# Reading a nanobody interface, variant by variant

The starting design is a nanobody (VHH) set against a mostly helical surface of glutamyl-tRNA amidotransferase from the Parcubacteria group. The target sequence may represent just one domain.

Target: MLKQRVLSDIKDAMKSGDQNKVGVLRLVSSAIKNKEIEMKPKLGDSEMPEDMVLAVIMMEAKKRKEAIEIFKQGGRNDLAEKEQMELAIIQGYLPQQLSKEEVEKEIEKILGDNLLAGNFGLAMKEVMKSLKGKADGSLVGEILKKKFSSNESR

Starting design: QVQLQESGGGLVQTGGSLRLSCKASGRTSNIFFMAWSRQAPGKQREFVASIDLSDGSTYYSGSVKGRFTVSRDNAKETVYLQMNDLKPEDSAVYYCAAIQKDSYGGYTRYTLYWGRGTQVTVSS

Predicted structure:
Amino acid sequence: MLKQRVLSDIKDAMKSGDQNKVGVLRLVSSAIKNKEIEMKPKLGDSEMPEDMVLAVIMMEAKKRKEAIEIFKQGGRNDLAEKEQMELAIIQGYLPQQLSKEEVEKEIEKILGDNLLAGNFGLAMKEVMKSLKGKADGSLVGEILKKKFSSNESR
Amino acid sequence: QVQLQESGGGLVQTGGSLRLSCKASGRTSNIFFMAWSRQAPGKQREFVASIDLSDGSTYYSGSVKGRFTVSRDNAKETVYLQMNDLKPEDSAVYYCAAIQKDSYGGYTRYTLYWGRGTQVTVSS
């Protein structure tokens, strides 16, 4: 679904002469293909799961955010603006990202009084099922670990 | 892959000087931008200085401007941070960063690498 959309949008961008969009989406497509090759021993002939395709696209976005920050801090707003344009293209394939506060609220909403009897793994799985593509998994894990530590001290 | 190694940290008195080095190794030919950041305990990492390796232009944070100078060697594989008139608030782990650019059919991708850091301690 996402992979096919990326491939289709490359064709459309070529027809419209949008060289920057073509370049960005070709790198995204290449990242997806590289992940498929990496996962082939585990997946065999199975298609990559959609949430894994989404995670690849999320990583490409994260790489650009990091570069943007260094460029801005180093007085290179021209390069940061270019990277922001490219980031915006990538973000078009992602759901709207949640802030840390929004992630905390969603975790409380999902788990509420049903902390799944203190099973961190099951709680993480349930939370990520709802939040996939909207938040960084390491952020979610950090927040969840904090909540489980607080409950244990009670 | 690019590896960055900082050196030259240590203990120095207030008002003293140190010179940090950052050597890049591995696939270094497309590194075009290098920077120094620092992190004191319990604080966020903060930008210190940067250099564009193509033309030598530099940029400094307000807290170090006039006291610190970033420079490069002719091979553009080593970047230096000359730190003068050091103050206790300059105490931190100093990290080198490098940005490599790669071209793909007219499109440019930037990759950020960080070093492991070198400790600078400025005593009163």
């Amino acid at each position: 679904m996402l992979k096919q959309r990326v491939l289709s949008d490359i064709k459309d961008a070529m027809k419209s002469g949008d060289q920057n969009k073509v370049g960005v989406l070709r790198l995204v497509s290449s990242a997806i293909k590289n992940k498929e090759i990496e996962m082939k021993p585990k997946l065999g002939d199975s298609e990559m799961p959609e949430d894994m395709v989404l995670a690849v696209i999320m990583m490409e976005a994260k790489k650009r955010k990091e570069a943007i920050e260094i460029f801005k801090q180093g007085g290179r707003n021209d390069l940061a603006e270019k990277e922001q344009m490219e980031l915006a293209i990538i973000q078009g394939y992602l759901p709207q990202q949640l802030s840390k506060e929004e992630v905390e609220k969603e975790i409380e909403k999902i788990l509420g009084d049903n902390l799944l009897a203190g099973n961190f793994g099951l709680a993480m799985k349930e939370v990520m099922k709802s939040l996939k593509g909207k938040a960084d998994g390491s952020l979610v894990g950090e927040i969840l670990k904090k909540k489980f530590s607080s409950n244990e001290s009670r | 892959q690019v590896q960055l190694q900082e050196s030259g940290g240590g203990l120095v008195q207030t008002g003293g000087s140190l010179r940090l080095s950052c050597k890049a190794s591995g696939r270094t030919s497309n590194i075009f931008f290098m920077a120094w950041s620092r992190q004191a305990p319990g604080k966020q990492r903060e930008f210190v200085a940067s250099i564009d390796l193509s033309d030598g232009s530099t940029y400094y944070s307000g807290s170090v401007k006039g006291r610190f100078t970033v420079s490069r060697d002719n091979a553009k594989e080593t970047v230096y941070l000359q730190m003068n008139d050091l103050k206790p608030e300059d105490s931190a782990v100093y990290y080198c960063a490098a940005i490599q650019k790669d071209s793909y059919g007219g499109y440019t991708r930037y990759t950020l690498y960080w070093g492991r850091g070198t400790q600078v301690t400025v005593s009163s």

Numbering is sequential along each chain and follows no antibody scheme. All structures and binding effects described here are computed, not measured.

The binder's CDR1 and CDR3 loops meet around target I70 and F71, while CDR2 lies by the turn at target G74 to R76, where binder D52 forms a salt bridge with R76. CDR3 also reaches the target helices carrying L27 and E86. In the framework, binder F47 rests on target Q73 and G74, and binder W114 on target I70.

Every edit is to the binder. Each variant is built on and compared with the running best, initially the starting design.

## 1. Positions 33, 50 and 107

What do F33->Y, S50->A and Y107->F do together? F33 lies against target I70, F71 and R76, and S50 hydrogen-bonds to the target's G74 backbone. Y107 rests on target G23, V24, L27 and E86, hydrogen-bonding to E86.

Result: The predicted effect is negative, and the starting design stays. Y33 gains a hydrogen bond to the G74 backbone but leaves F71. A50 only grazes G74, and F107 loses E86. The added hydroxyl may not repay the two removed.

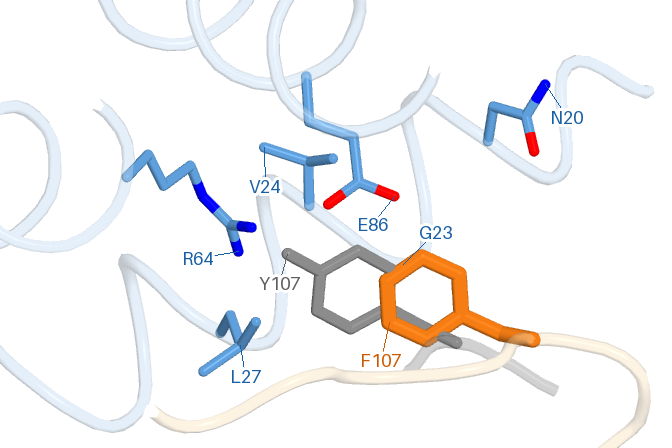
Y107->F near target G23, V24, L27 and E86, with the old side chain gray, the new one orange and target residues blue. In every panel, a dashed line is a polar contact in that particular model; the text goes by what most predictions agree on, which may be fewer bonds.

## 2. Positions 32 and 104

How does the binder respond to F32->K with Y104->M? F32, in CDR1, touches target F71 and L79, and Y104, in CDR3, touches target L27.

Result: This variant underperforms in silico and is dropped. M104 still meets L27, but K32 gives up the hydrophobic contacts and sits near target R76. Lost packing and repulsion between positive charges are plausible costs.

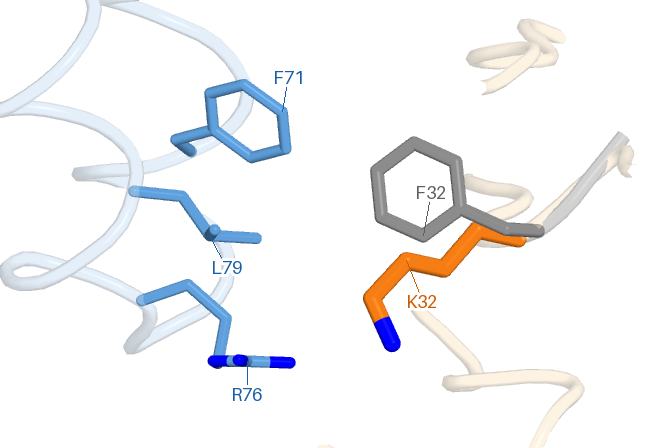
F32->K beside target F71, R76 and L79.

## 3. Positions 56, 102 and 110

What follows from G56->D, D102->L and Y110->D? Neither G56 in CDR2 nor D102 in CDR3 has a steady target contact. Y110 lies against target F71 and E83.

Result: The predicted effect is positive, and all three edits enter the running best. D56 and L102 stay clear of the target, D110 sits near the like-charged E83, and binder Y107 adds a hydrogen bond to target K82. That bond may help, but the contacts do not readily explain the gain.

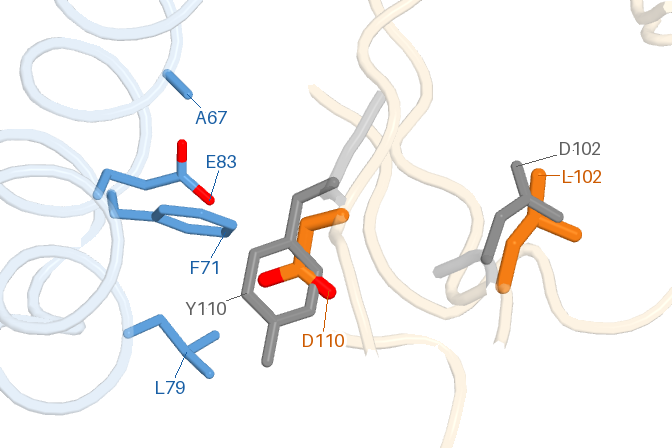
Y110->D and D102->L, with target A67, F71, L79 and E83.

## 4. Positions 33, 107 and 112

How do F33->Y, Y107->P and L112->F fare? F33 touches target I70, F71 and R76. Y107 spans target G23, V24 and L27 and hydrogen-bonds to K82 and E86. L112, late in CDR3, meets target E66 and I70.

Result: The variant underperforms badly in silico and is set aside. The pose shifts, P107 has no steady partner, and Y33 loses R76, although F112 adds target A67. Proline lacks tyrosine's reach and constrains the backbone, so it may unseat the loop.

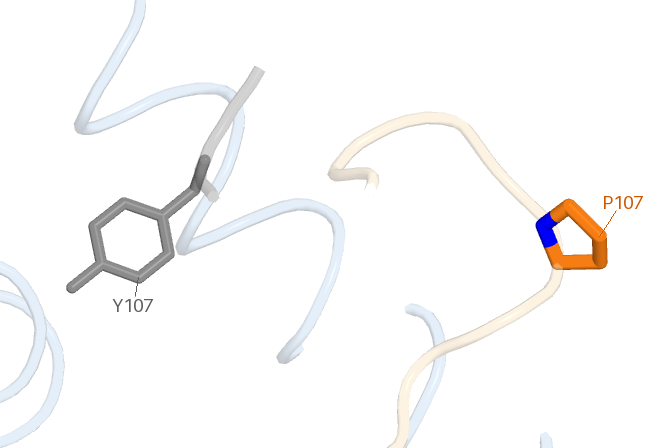
Y107->P, with the old binder laid onto the new pose and no target residue close enough to draw.

## 5. Positions 32 and 99

What happens with F32->Y and I99->L? F32 contacts target F71 and L79, and I99, in CDR3, also rests on F71.

Result: The predicted effect is negative, so neither edit is kept. L99 holds on to F71, but Y32 scarcely reaches its partners and binder F33 loses target I70. Even conservative changes seem able to loosen this hydrophobic cluster.

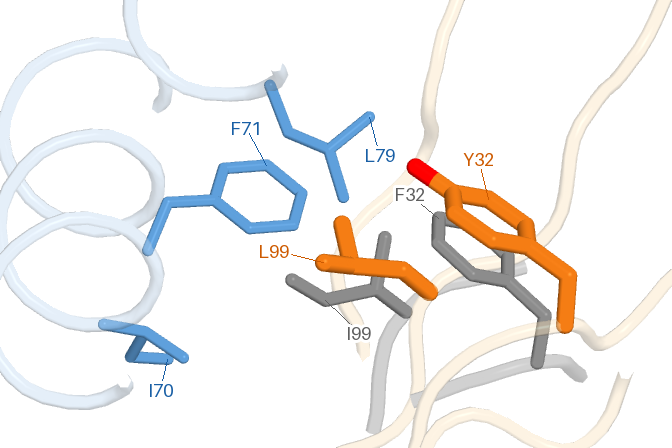
F32->Y and I99->L around target I70, F71 and L79.

## 6. Positions 33 and 109

What comes of F33->W with R109->W? F33 covers target I70, F71 and R76. R109, in CDR3, lies on target L27, close to the positively charged target R64.

Result: The pair outperforms the running best in silico, and both edits carry forward. W33 packs against I70 and F71, though binder F32 loses F71. W109 keeps L27 without placing a charge near R64. Relief of that repulsion could explain the gain, but neither edit is tested alone.

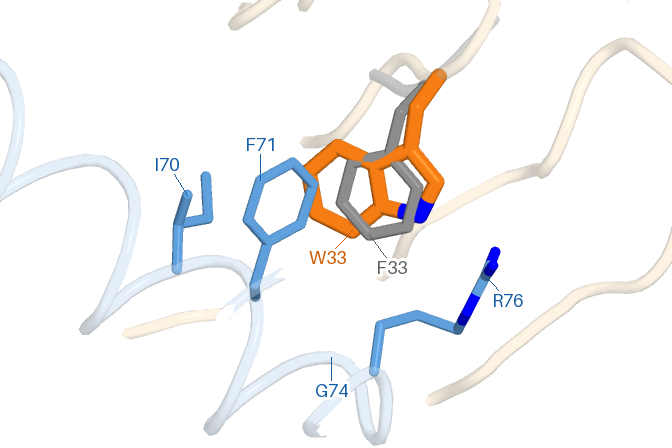
F33->W with target I70, F71, G74 and R76.

## 7. Positions 99 and 110

How does the interface take I99->F and D110->F? I99 touches target F71, while D110 sits near the like-charged target E83.

Result: The predicted effect is positive, making this the running best. F99 spreads across target A67, I70 and F71, and F110 covers target F71, L79 and K82. Binder W33 picks up target R76, while binder F32 loses L79. The new rings probably bury more nonpolar surface around F71, and the repulsion from E83 is gone.

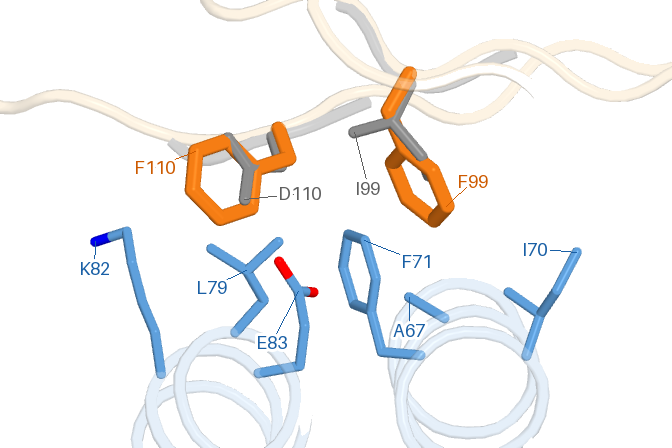
D110->F and I99->F among target A67, I70, F71, L79, K82 and E83.

## 8. Positions 33 and 56

What if W33->F and D56->G restore two starting residues? W33 now touches target I70, F71, G74 and R76, whereas D56 has no steady partner.

Result: The predicted effect is neutral, and the running best keeps W33 and D56. F33 retains F71 and R76, while binder F32 regains target L79 and binder L112 regains target I70. Neighbors may compensate for the smaller ring. Unless the edits cancel out, neither W33 nor D56 appears essential.

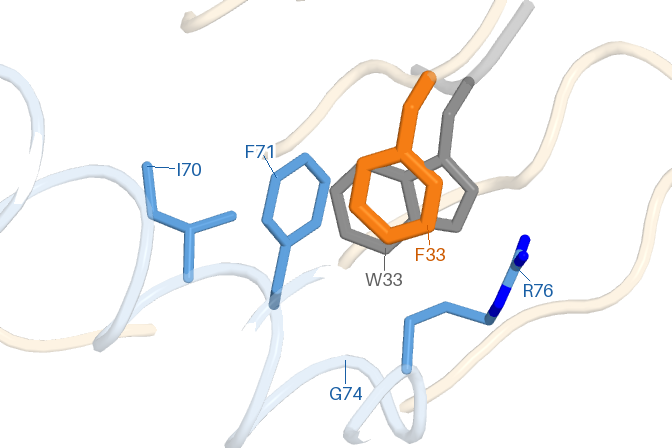
W33->F against target I70, F71, G74 and R76.

## 9. Positions 32 and 110

Where do F32->D and F110->S lead? F32 by now only brushes target F71 and L79, while F110 packs against both and against target K82.

Result: The predicted effect is strongly negative, and the variant is discarded. D32 has no steady contact. S110 hydrogen-bonds to target E83 and, through the backbone, to target R64, while binder F99 slips off A67 and I70. The polar contacts seem a poor exchange for the lost packing.

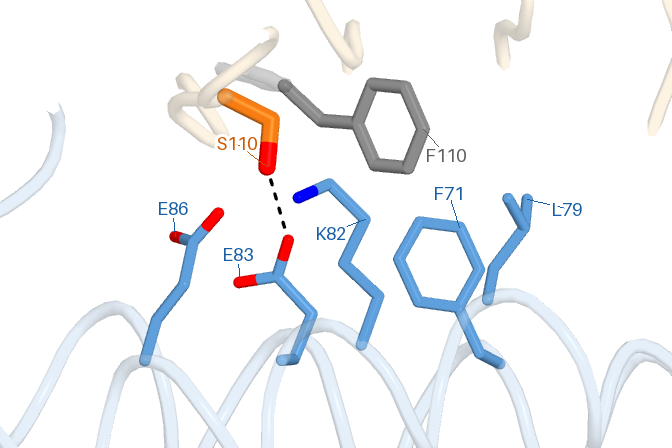
F110->S near target F71, L79, K82, E83 and E86.

## 10. Positions 32, 107 and 109

What do F32->L, Y107->I and W109->N change? F32 grazes target F71 and L79, and W109 rests on target L27. Y107 lies along target N20, G23, V24 and L27, hydrogen-bonding to K82 and E86.

Result: In silico the variant underperforms by a wide margin and is not kept. L32 and N109 have no steady partners, and I107 touches only target R26. Binder T108 also loses its backbone hydrogen bond to K82. Removing both CDR3 rings probably releases the loop from the L27 helix.

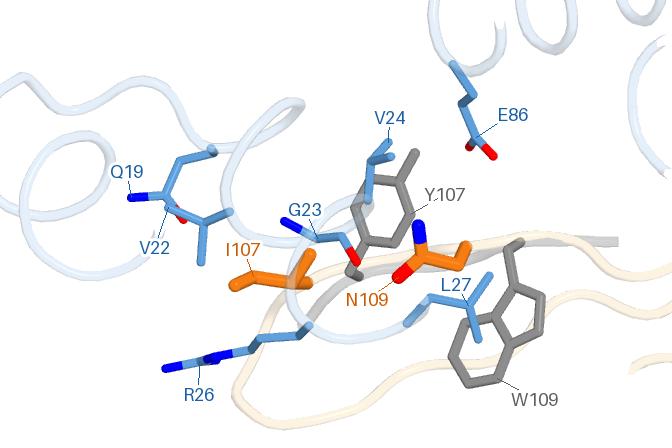
Y107->I and W109->N by target G23, V24, R26, L27 and E86.

## 11. Positions 107 and 110

How do Y107->F and F110->V compare with the running best? Y107 packs along the target's L27 helix and hydrogen-bonds to target K82 and E86. F110 covers target F71, L79 and K82.

Result: They underperform in silico and are dropped. F107 keeps G23, V24 and L27 but, lacking a hydroxyl, loses the hydrogen bonds. V110 barely reaches target F71 and E83. Missing polar bonds and thinner packing could both contribute.

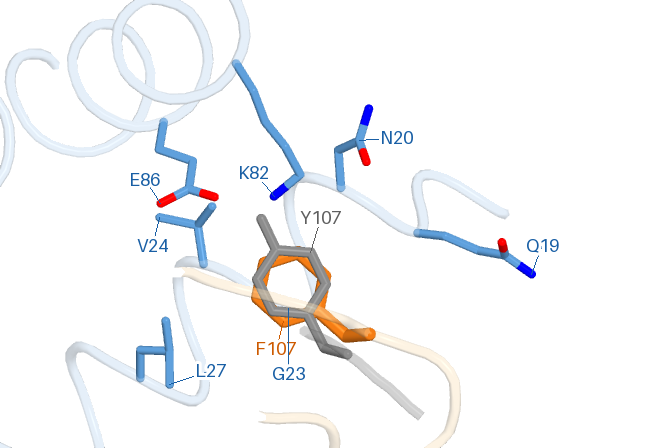
Y107->F among target N20, G23, V24, L27, K82 and E86.

## 12. Positions 99, 107 and 108

What is the effect of F99->L, Y107->R and T108->Q? F99 lies on target A67, I70 and F71. Y107 links the target's L27 helix to K82 and E86, and T108 makes a backbone hydrogen bond to target K82.

Result: The predicted effect is severely negative, leaving the running best unchanged. The variant cannot be placed on the target with confidence, so its contacts cannot be interpreted. Losing two well-packed rings is one possible cause.

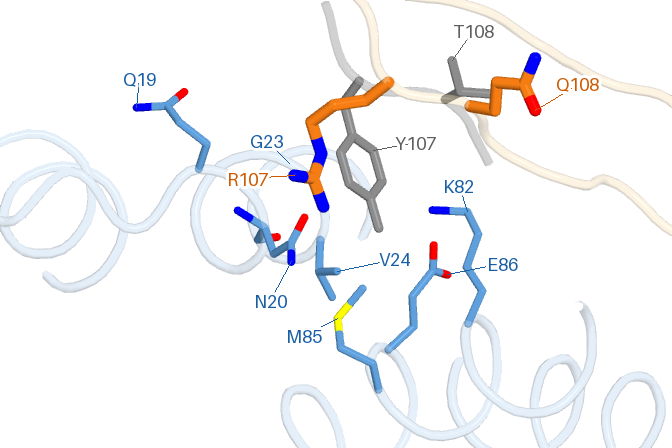
Y107->R and T108->Q, with the variant laid onto the earlier design's pose near target N20, G23, V24, K82 and E86.

## 13. Positions 107 and 112

What happens when Y107->D accompanies L112->F? Y107 lies on the target's L27 helix and bonds to target K82 and E86, while L112 touches target E66.

Result: This variant underperforms heavily in silico and is set aside. F112 spreads over target K63, E66 and A67, but D107 only brushes target Q19. A short, charged side chain seems unable to replace tyrosine on this partly hydrophobic surface.

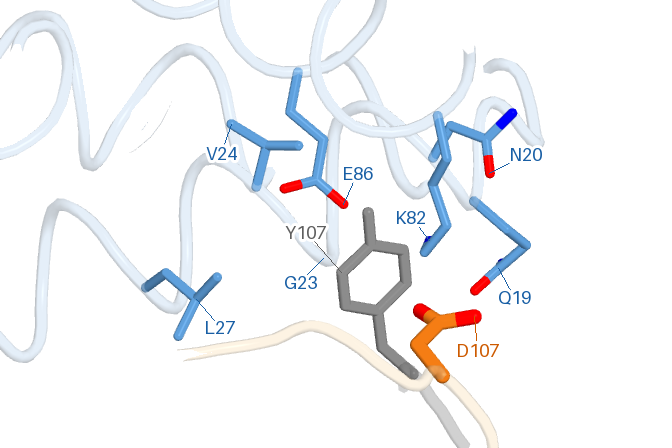
Y107->D near target Q19, G23, V24, L27, K82 and E86.

## 14. Positions 52, 99 and 109

How do D52->E, F99->M and W109->L play out? D52 forms the salt bridge with target R76, F99 covers target A67, I70 and F71, and W109 meets target L27.

Result: The predicted effect is negative, and none is retained. E52 preserves the salt bridge, but M99 loses I70. L109 touches target G23, V24, L27 and E86, while binder Y107 loses V24 and its bond to K82. The leucine may be intruding on the tyrosine's site.

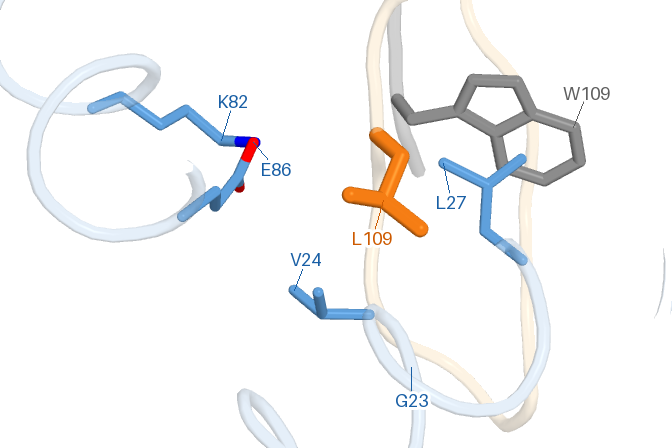
W109->L with target G23, V24, L27, K82 and E86.

## 15. Positions 99, 109 and 110

What do F99->W, W109->E and F110->N bring? F99 rests on target A67, I70 and F71, W109 on target L27, and F110 on target F71, L79 and K82.

Result: A large negative effect is predicted, so the running best stands. W99 keeps only F71, E109 still touches L27, and N110 trades its packing for hydrogen bonds to target E83 and E86. Binder Y107 loses target V24 and its K82 bond. Reduced hydrophobic coverage probably outweighs the new bonds.

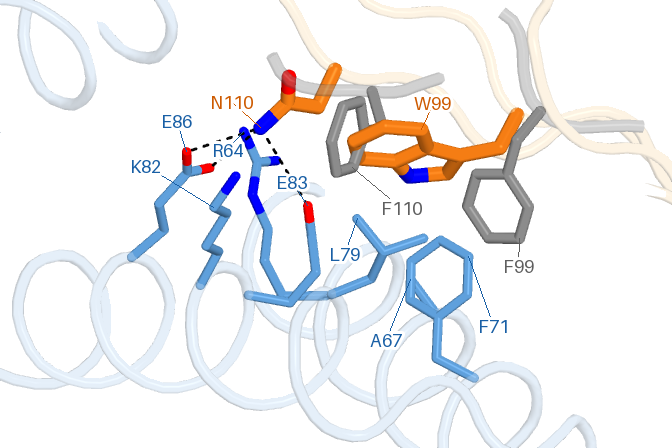
F110->N and F99->W around target A67, F71, L79, K82, E83 and E86.

## 16. Positions 59 and 110

How does the design fare with Y59->L and F110->L? Y59, in CDR2, lies over target G74 and G75, and F110 over target F71, L79 and K82.

Result: It underperforms in silico, and both edits are dropped. L59 loses G75 and L110 loses K82. Leucine stays hydrophobic but may cover these surfaces less well than a flat ring.

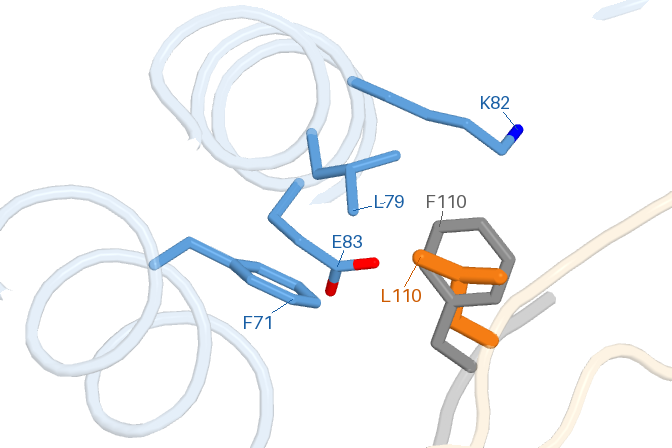
F110->L beside target F71, L79, K82 and E83.

## 17. Positions 59, 99 and 110

What follows from Y59->Q, F99->Y and F110->R? Y59 covers target G74 and G75. F99 meets target A67, I70 and F71, and F110 meets target F71, L79 and K82.

Result: The predicted effect is negative, and the running best remains. Q59 hardly touches G74. Y99 keeps F71 but leaves A67 and I70 for target L79 and E83, hydrogen-bonding to E83. R110 makes a backbone hydrogen bond to target R64 but sits near the like-charged K82. Displaced packing and repulsion are plausible costs.

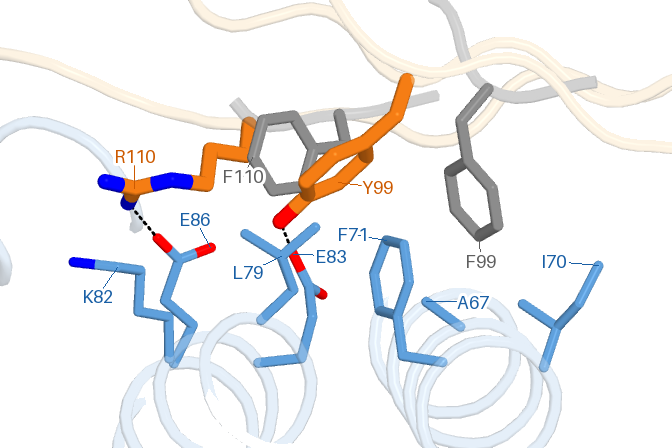
F110->R and F99->Y among target A67, I70, F71, L79, K82 and E83.

## What this target wants from a binder

The overall best is variant 7, which far outperforms the starting design in silico and has a confidently predicted interface. Its net edits are F33->W, G56->D, I99->F, D102->L, R109->W and Y110->F.

Final design: QVQLQESGGGLVQTGGSLRLSCKASGRTSNIFWMAWSRQAPGKQREFVASIDLSDDSTYYSGSVKGRFTVSRDNAKETVYLQMNDLKPEDSAVYYCAAFQKLSYGGYTWFTLYWGRGTQVTVSS

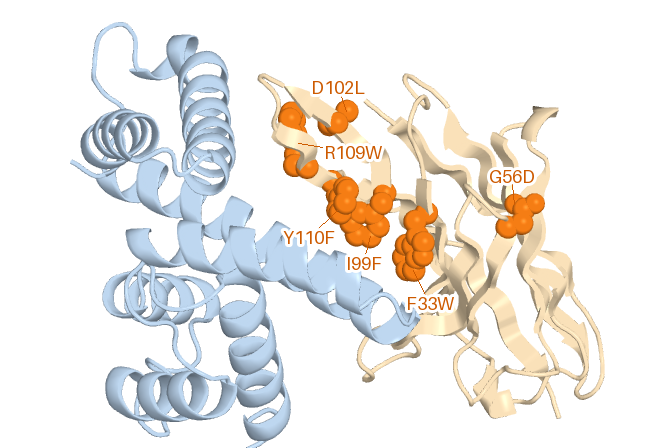
The whole final complex, with the target pale blue, the binder pale orange and side chains that differ from the start as orange spheres.

Because edits always come in groups, preferences at single positions are inferences. The predictions favor aromatic packing around target F71, with phenylalanine at binder 99 and 110 and either tryptophan or phenylalanine at 33. They most consistently favor tyrosine at binder 107, whose ring lies along the target's L27 helix while the residue hydrogen-bonds to K82 and E86. Every variant replacing it underperforms in silico.

Around this core, the predictions favor binder W109 against target L27, Y59 over the target's G74 and G75 turn, and an acidic residue at 52 facing target R76. Binder F32 also seems worth keeping, despite its faint final contacts.

The predictions generally disfavor positive charges near target R64, R76 or K82, and trading well-seated rings for small or polar side chains. The gain that accompanies Y110->D is an exception, but that design is surpassed once phenylalanine occupies both 99 and 110.